A Helical Minibinder Against Carbon Monoxide Dehydrogenase

The target was carbon monoxide dehydrogenase from Chloroflexota, possibly a single domain of it.

Target sequence: MKIANHYTFTAPRERIWPLIYDPAALAGLIPGCEKLEQVSPDEYRGQIQLRLPAVVGTYQTYVKLVEREEPSYCLFEGEVSGGPGSVKGTASFRLEALGEGETLMNYEGQGIISGPLGQLNSRFIEGIANTLIKQGLARLNQQAQK

Starting binder sequence: MFYFYAIFVLLFILLPGVKEIAKKGLSEEEQREALRSLVKYASKITGDEDTEELYEQLMEFLEEIKSQ

All structures and shifts in binding described here came from computer predictions of the interface, and none was measured.

(1) The change I7N, in the binder's first helix, was predicted to destabilize the complex. Ile7 had rested against the target's Leu132 and Ile133. Asparagine stayed with Leu132 and hydrogen-bonded to its backbone but lost Ile133, suggesting that a polar bond was poor compensation for hydrophobic contact here.

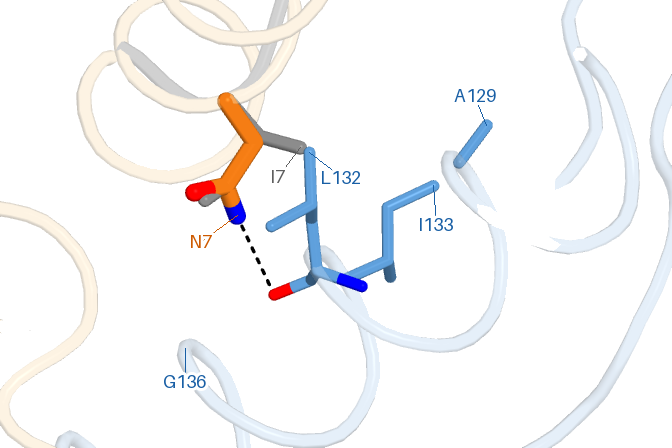
The I7N change beside target Leu132 and Ile133, with the old side chain gray, the new one orange and target residues blue. The close-ups each come from a single predicted structure, whose polar contacts are dashed; the description keeps to bonds found in a majority of the models.

(2) Combining Y3A and Y5F in the first helix gave a poorer predicted binder. Tyr3 had touched the target's Leu29, Arg139 and Leu140 and hydrogen-bonded to Gln143, whereas alanine made no lasting contact. Phe5 remained among target Leu26, Thr61 and Val63 but lacked the hydroxyl that had bonded to Thr61 and the Tyr62 backbone. Either loss could have been responsible.

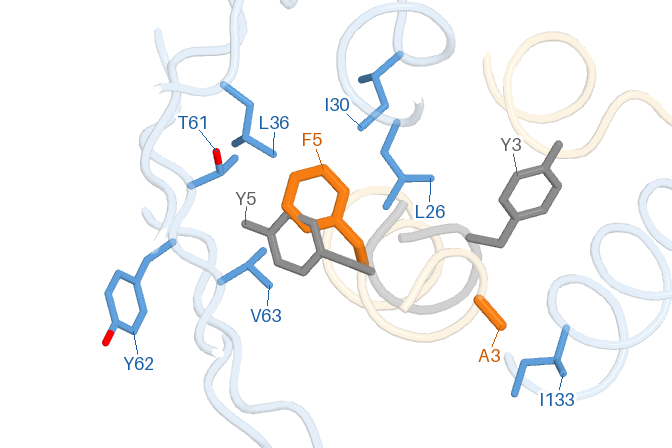
The Y5F and Y3A changes, shown with target residues including Leu26, Thr61, Tyr62 and Val63.

(3) With Y41M, in the second helix, the prediction was essentially unchanged, and the starting design remained the current lead. Methionine preserved the tyrosine's contacts with target Pro31, Leu50 and Leu52 while giving up its hydrogen bond to the Pro31 backbone. Nonpolar bulk therefore appeared sufficient at this site.

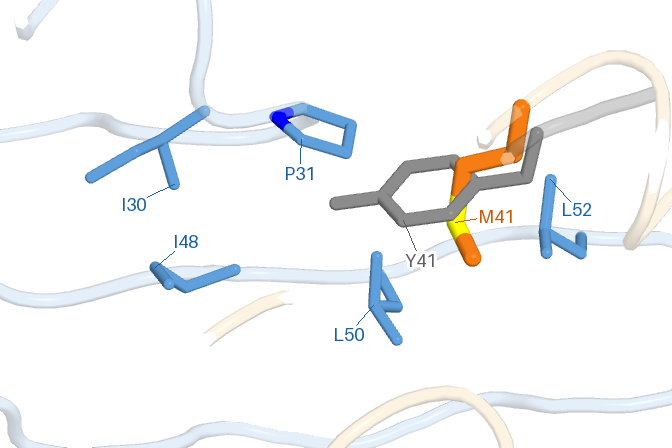
The Y41M change near target Pro31, Leu50 and Leu52.

(4) The mutant carrying F12I and I21M came out behind in the prediction. Both lay in the first helix, where Phe12 had spread across the target's Tyr59, Val80, Ser81 and Gly85 to Val87. The smaller isoleucine reached only Val80, Ser86 and Val87. Since Met21 touched target Ala54 just as Ile21 had, losing the broad ring was the likelier cause, although it was not tested alone.

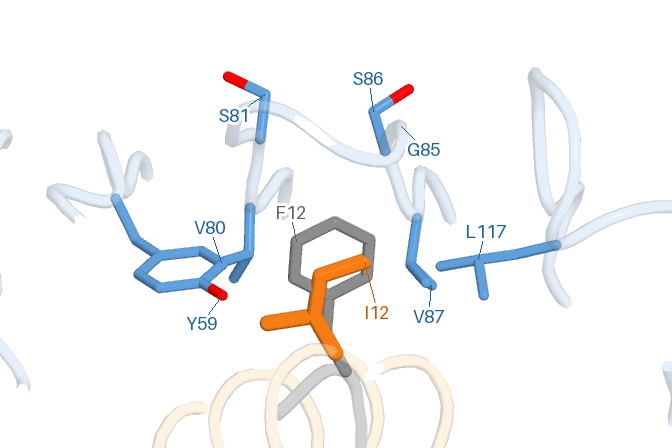
The F12I change among target Tyr59, Val80, Ser81, Gly85, Ser86 and Val87.

(5) Together, I7A and the third-helix change L54M were expected to hurt binding. Ala7 lost hold of the target's Leu132 and Ile133, while Met54 retained Leu132 and added Ile128 and Thr131. Read alongside I7N, this suggested that position 7 needed a sizeable hydrophobic side chain, though the methionine may also have contributed.

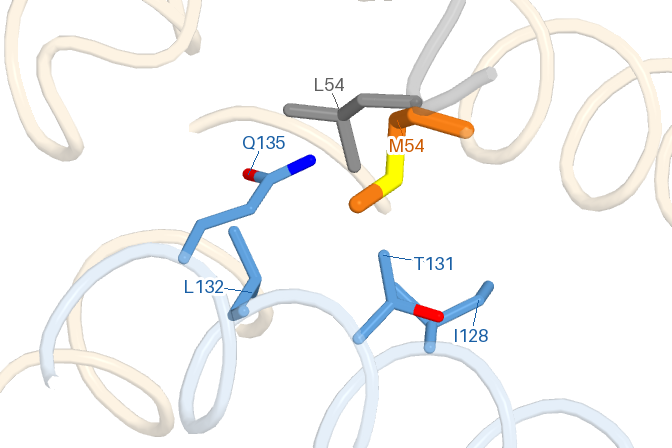
The L54M change facing target Ile128, Thr131 and Leu132.

(6) The first-helix pair L11F and E20A was predicted to destabilize the complex. Phe11 kept the leucine's contacts with target Met1 and Ile125 but exchanged Ile128 for Ala129. Binder residue 20 only grazed target Ala54 in either form. A rigid ring may have fitted less well than leucine, but the contacts offered no clear explanation.

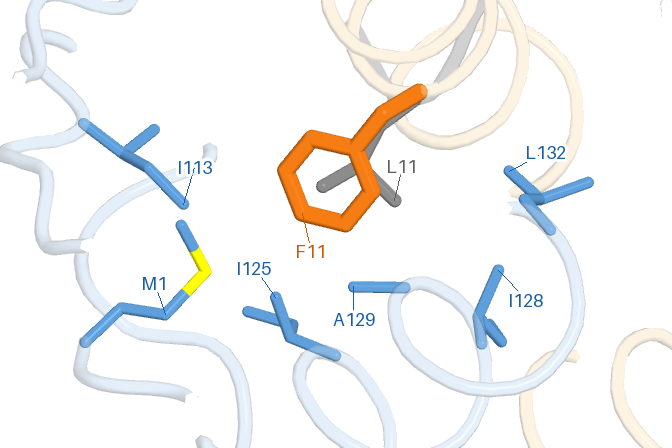
The L11F change near target Met1, Ile125, Ile128 and Ala129.

(7) The single change Y3R left predicted binding about level. Arginine, like tyrosine, lay against the target's Leu29 and Leu140 and hydrogen-bonded to Gln143, although contact with Arg139 disappeared. Its long aliphatic stem probably stood in for the ring, so aromaticity seemed dispensable.

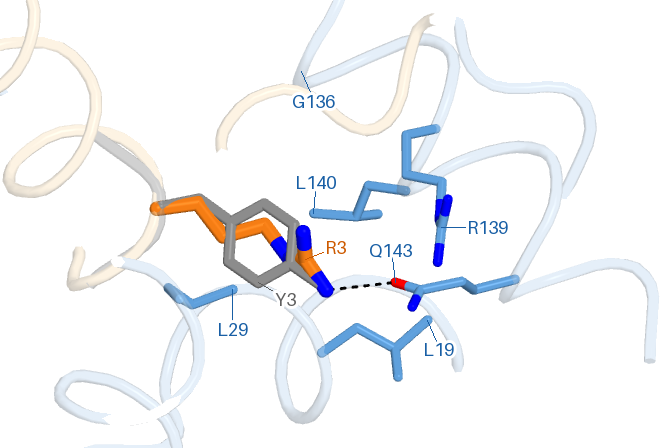
The Y3R change beside target Leu29, Arg139, Leu140 and Gln143.

(8) Introducing A6K and Y41K produced a much poorer predicted binder. Ala6 had nestled against target Leu29 and Ile30, but lysine scarcely reached Leu29. Lys41 retained only target Leu52, losing Leu50, Pro31 and the backbone hydrogen bond. Because Y41M had dispensed with that bond harmlessly, the penalty more plausibly came from placing charge against nonpolar surfaces and losing the packing there, at one site or both.

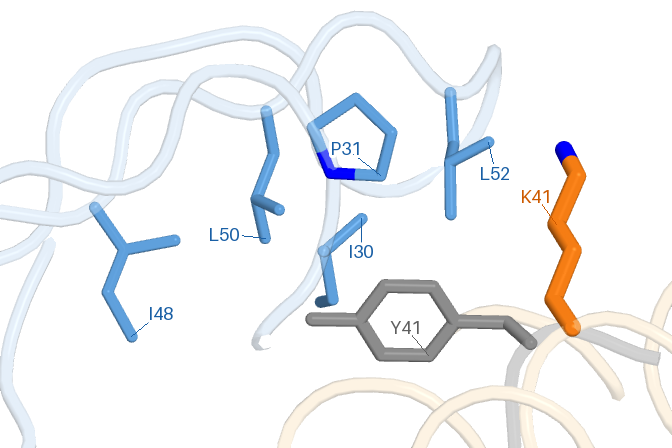
The Y41K change near target Pro31, Leu50 and Leu52.

(9) The mutant with F2L and Q57P came out far behind in the prediction. Leu2 maintained the main-chain hydrogen bond to target Ile20 and the contact with Leu26, and gained Ala25, but abandoned Tyr21, Asp22, Pro23 and Tyr44. In the third helix, Pro57 lost the glutamine's hydrogen bonds to target Thr131 and the Gly127 backbone and merely brushed Ile128. Proline also lacks the amide hydrogen that sustains a helix, so both changes were credible culprits.

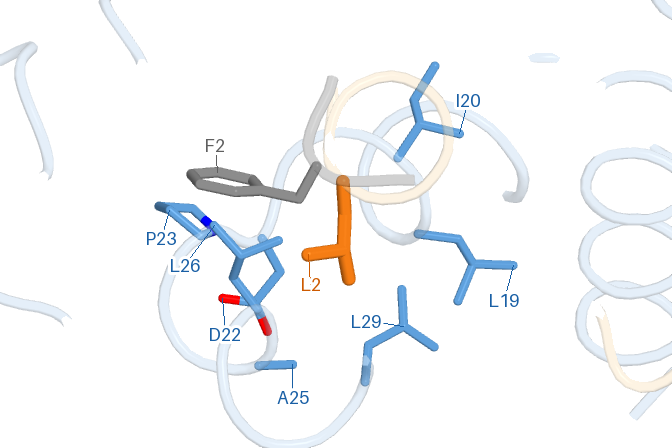
The F2L change among target Ile20, Asp22, Pro23, Ala25 and Leu26.

(10) The combination of Y3H and K19Y was predicted to stabilize the complex and became the current lead. His3 stayed against target Leu29 and Leu140 without the Arg139 contact or the Gln143 bond. Farther along the first helix, Lys19 had only skimmed target Pro116 and Leu117, whereas tyrosine settled onto both. An aromatic face suits such a nonpolar patch and may have supplied the gain, but neither change was isolated.

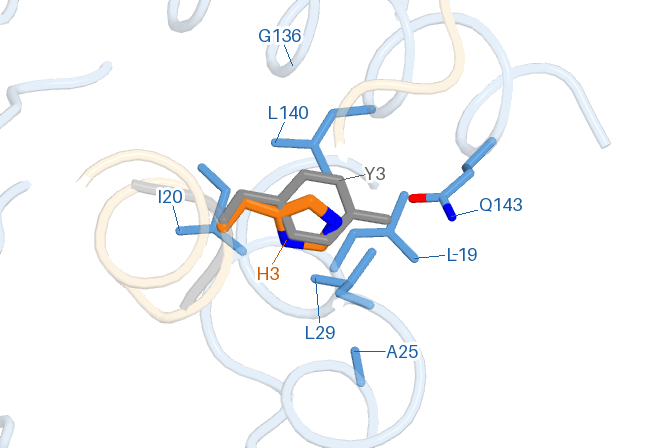
The Y3H change beside target Leu29, Leu140 and Gln143.

(11) The neighboring second-helix changes I45V and T46D were expected to hurt. Val45 preserved the isoleucine's contacts with target Ile30 and Pro31 and its main-chain bond to Arg139. Asp46 remained beside target Gln135 and gained a hydrogen bond to the Gly136 backbone, while binder Lys44 lost its main-chain bond to target Arg139. These shifts explained little, though partly burying a carboxylate may have been costly.

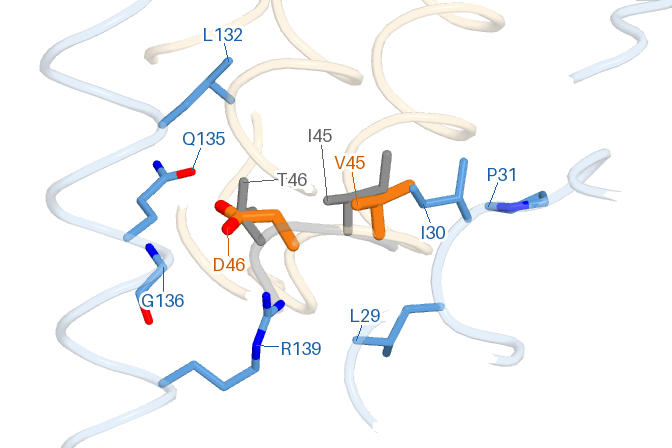
The I45V and T46D changes near target Ile30, Pro31, Gln135, Gly136 and Arg139.

(12) Pairing S37N with L38A, also in the second helix, made no appreciable difference to the prediction and was not retained. Asn37 touched target Pro53 as serine had. Leu38 had made only glancing contact with target Leu52 and Val55, so shortening it presumably sacrificed little.

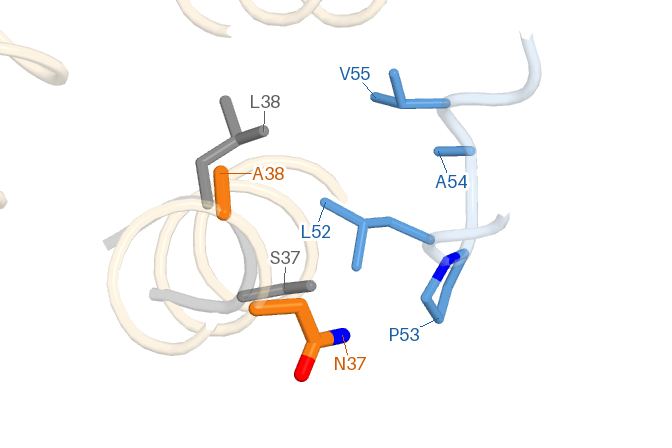
The S37N and L38A changes beside target Leu52, Pro53 and Val55.

(13) A mutant bearing Y5F and F61L drew level with the current lead in the prediction. Phe5 kept its neighbors on the target, Leu26, Thr61, Tyr62 and Val63, while forfeiting hydrogen bonds to Thr61 and the backbones of Tyr62 and Glu79. In the third helix, Leu61 still covered target Leu120, Phe124 and Ile128, though not Ile125. Preserving most of the hydrophobic contact was apparently enough.

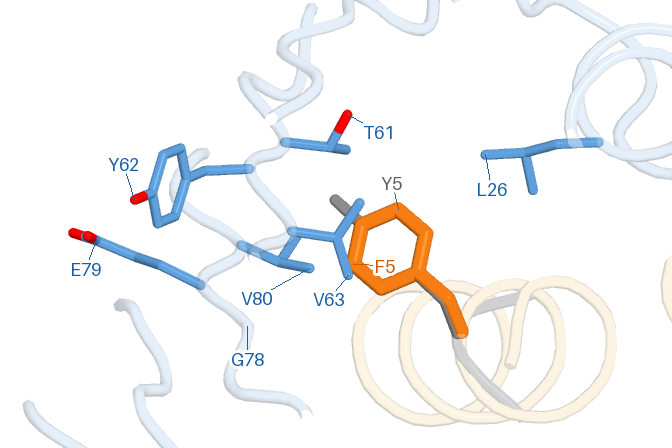
The Y5F change among target Leu26, Thr61, Tyr62, Val63 and Glu79.

(14) On its own, Y5F was likewise neutral in the prediction, and Tyr5 was kept. The ring again held its place against target Leu26 and Thr61 to Val63 without the hydrogen bonds, implying that the hydroxyl added little. This pointed to Y3A as the likelier liability in the second mutant, although the background had since changed.

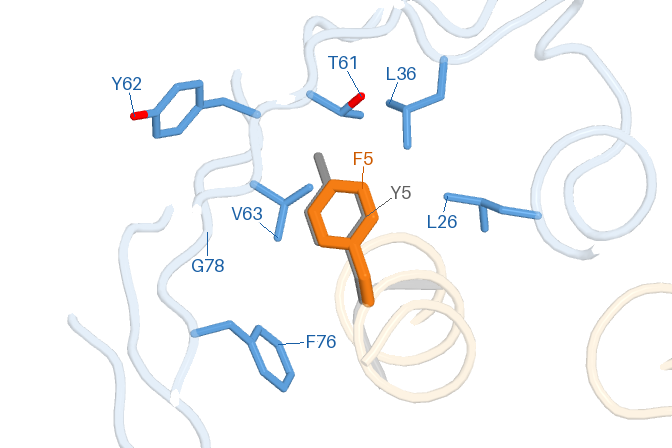
The Y5F change alone, with target Leu26, Thr61, Tyr62 and Val63.

(15) The change P16A yielded a better predicted binder and was adopted as the current lead. Pro16 had touched target Pro84 and Leu117, and alanine retained only Pro84. Elsewhere, binder Ile13, Lys24 and Leu38 gained contacts with target Tyr59, Ala54 and Val55, respectively. Since position 16 lay within the first helix, replacing proline may have relieved backbone strain and seated the helix better.

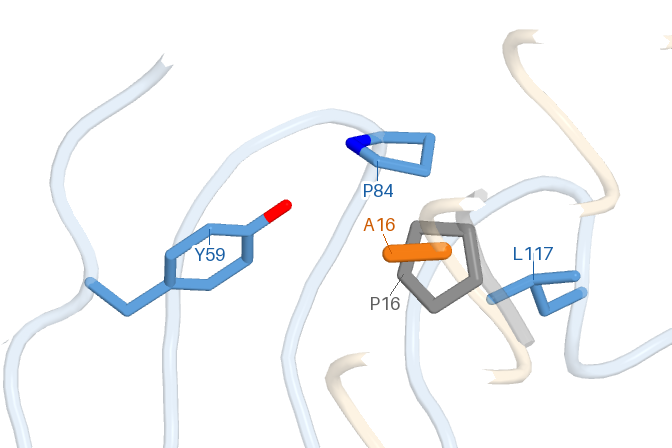
The P16A change near target Tyr59, Pro84 and Leu117.

(16) Toward the end of the same helix, K24Q was expected neither to help nor to hurt, and it was not carried forward. Glutamine reproduced both the lysine's contact with target Ala54 and its hydrogen bond to that residue's backbone. The positive charge thus seemed unnecessary.

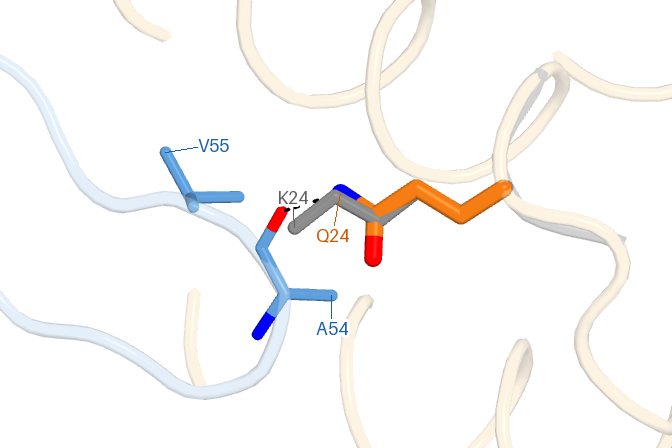
The K24Q change beside target Ala54 and Val55.

(17) Two third-helix changes, E53P and F61W, were together predicted to destabilize the complex. Glu53 had been at the fringe of target Thr131, and proline made no persistent contact. Trp61 kept target Leu120, Phe124 and Ile128 but lost Leu117 and Ile125. Leucine had been tolerated with a similar footprint, so the cause may instead have been tryptophan's bulk or a helix disturbed by proline.

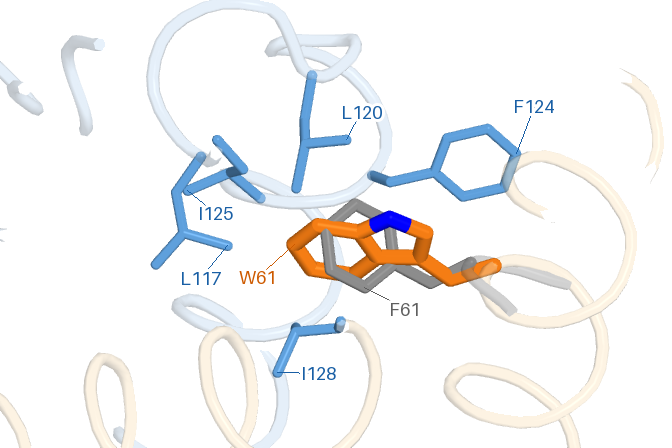
The F61W change among target Leu117, Leu120, Phe124, Ile125 and Ile128.

(18) The first-helix change F8L came out ahead in the prediction and became the current lead. Phe8 had lain over the target's strand residues Gly78, Glu79, Val80 and Val87, whereas leucine touched Phe76 instead. Binder His3 also gained a main-chain hydrogen bond to target Ile20. The smaller side chain may have let the helix settle more comfortably, though the contacts alone did not establish why.

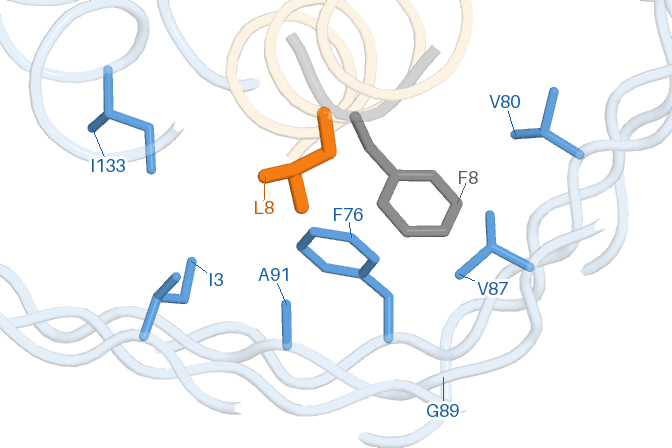
The F8L change near target Phe76, Val80 and Val87.

The best design overall carried Y3H, F8L, P16A and K19Y. It was a far better predicted binder than the starting sequence, and its interface was modelled with confidence.

Final binder sequence: MFHFYAILVLLFILLAGVYEIAKKGLSEEEQREALRSLVKYASKITGDEDTEELYEQLMEFLEEIKSQ

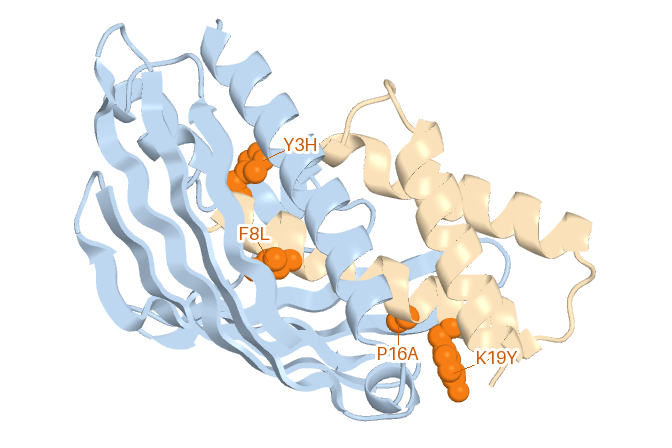
The final complex, with the target pale blue, the binder pale orange and side chains that differ from the start as orange spheres.

The predictions favored a largely hydrophobic first helix as the core of the interface. They supported isoleucine at binder position 7 against target Leu132 and Ile133, leucine over phenylalanine at 8, an aromatic ring at 5 with or without its hydroxyl, and alanine over proline at 16. Paired changes gave more tentative support to phenylalanine at 2 and 12, alanine at 6, leucine at 11 and tyrosine at 19. Position 3 accepted tyrosine, arginine or histidine, all large enough to reach target Leu29 and Leu140.

On the binder's other helices, the predictions favored tyrosine or methionine at 41 against target Pro31, Leu50 and Leu52, and phenylalanine or leucine at 61 against Leu120, Phe124 and Ile128. Gln57, bonded to target Gly127 and Thr131, appeared worth keeping, while positions 24, 37 and 38 tolerated the changes tried. The predictions argued against polar or charged groups on the nonpolar patches, against truncating side chains that filled them, and against proline within the helices.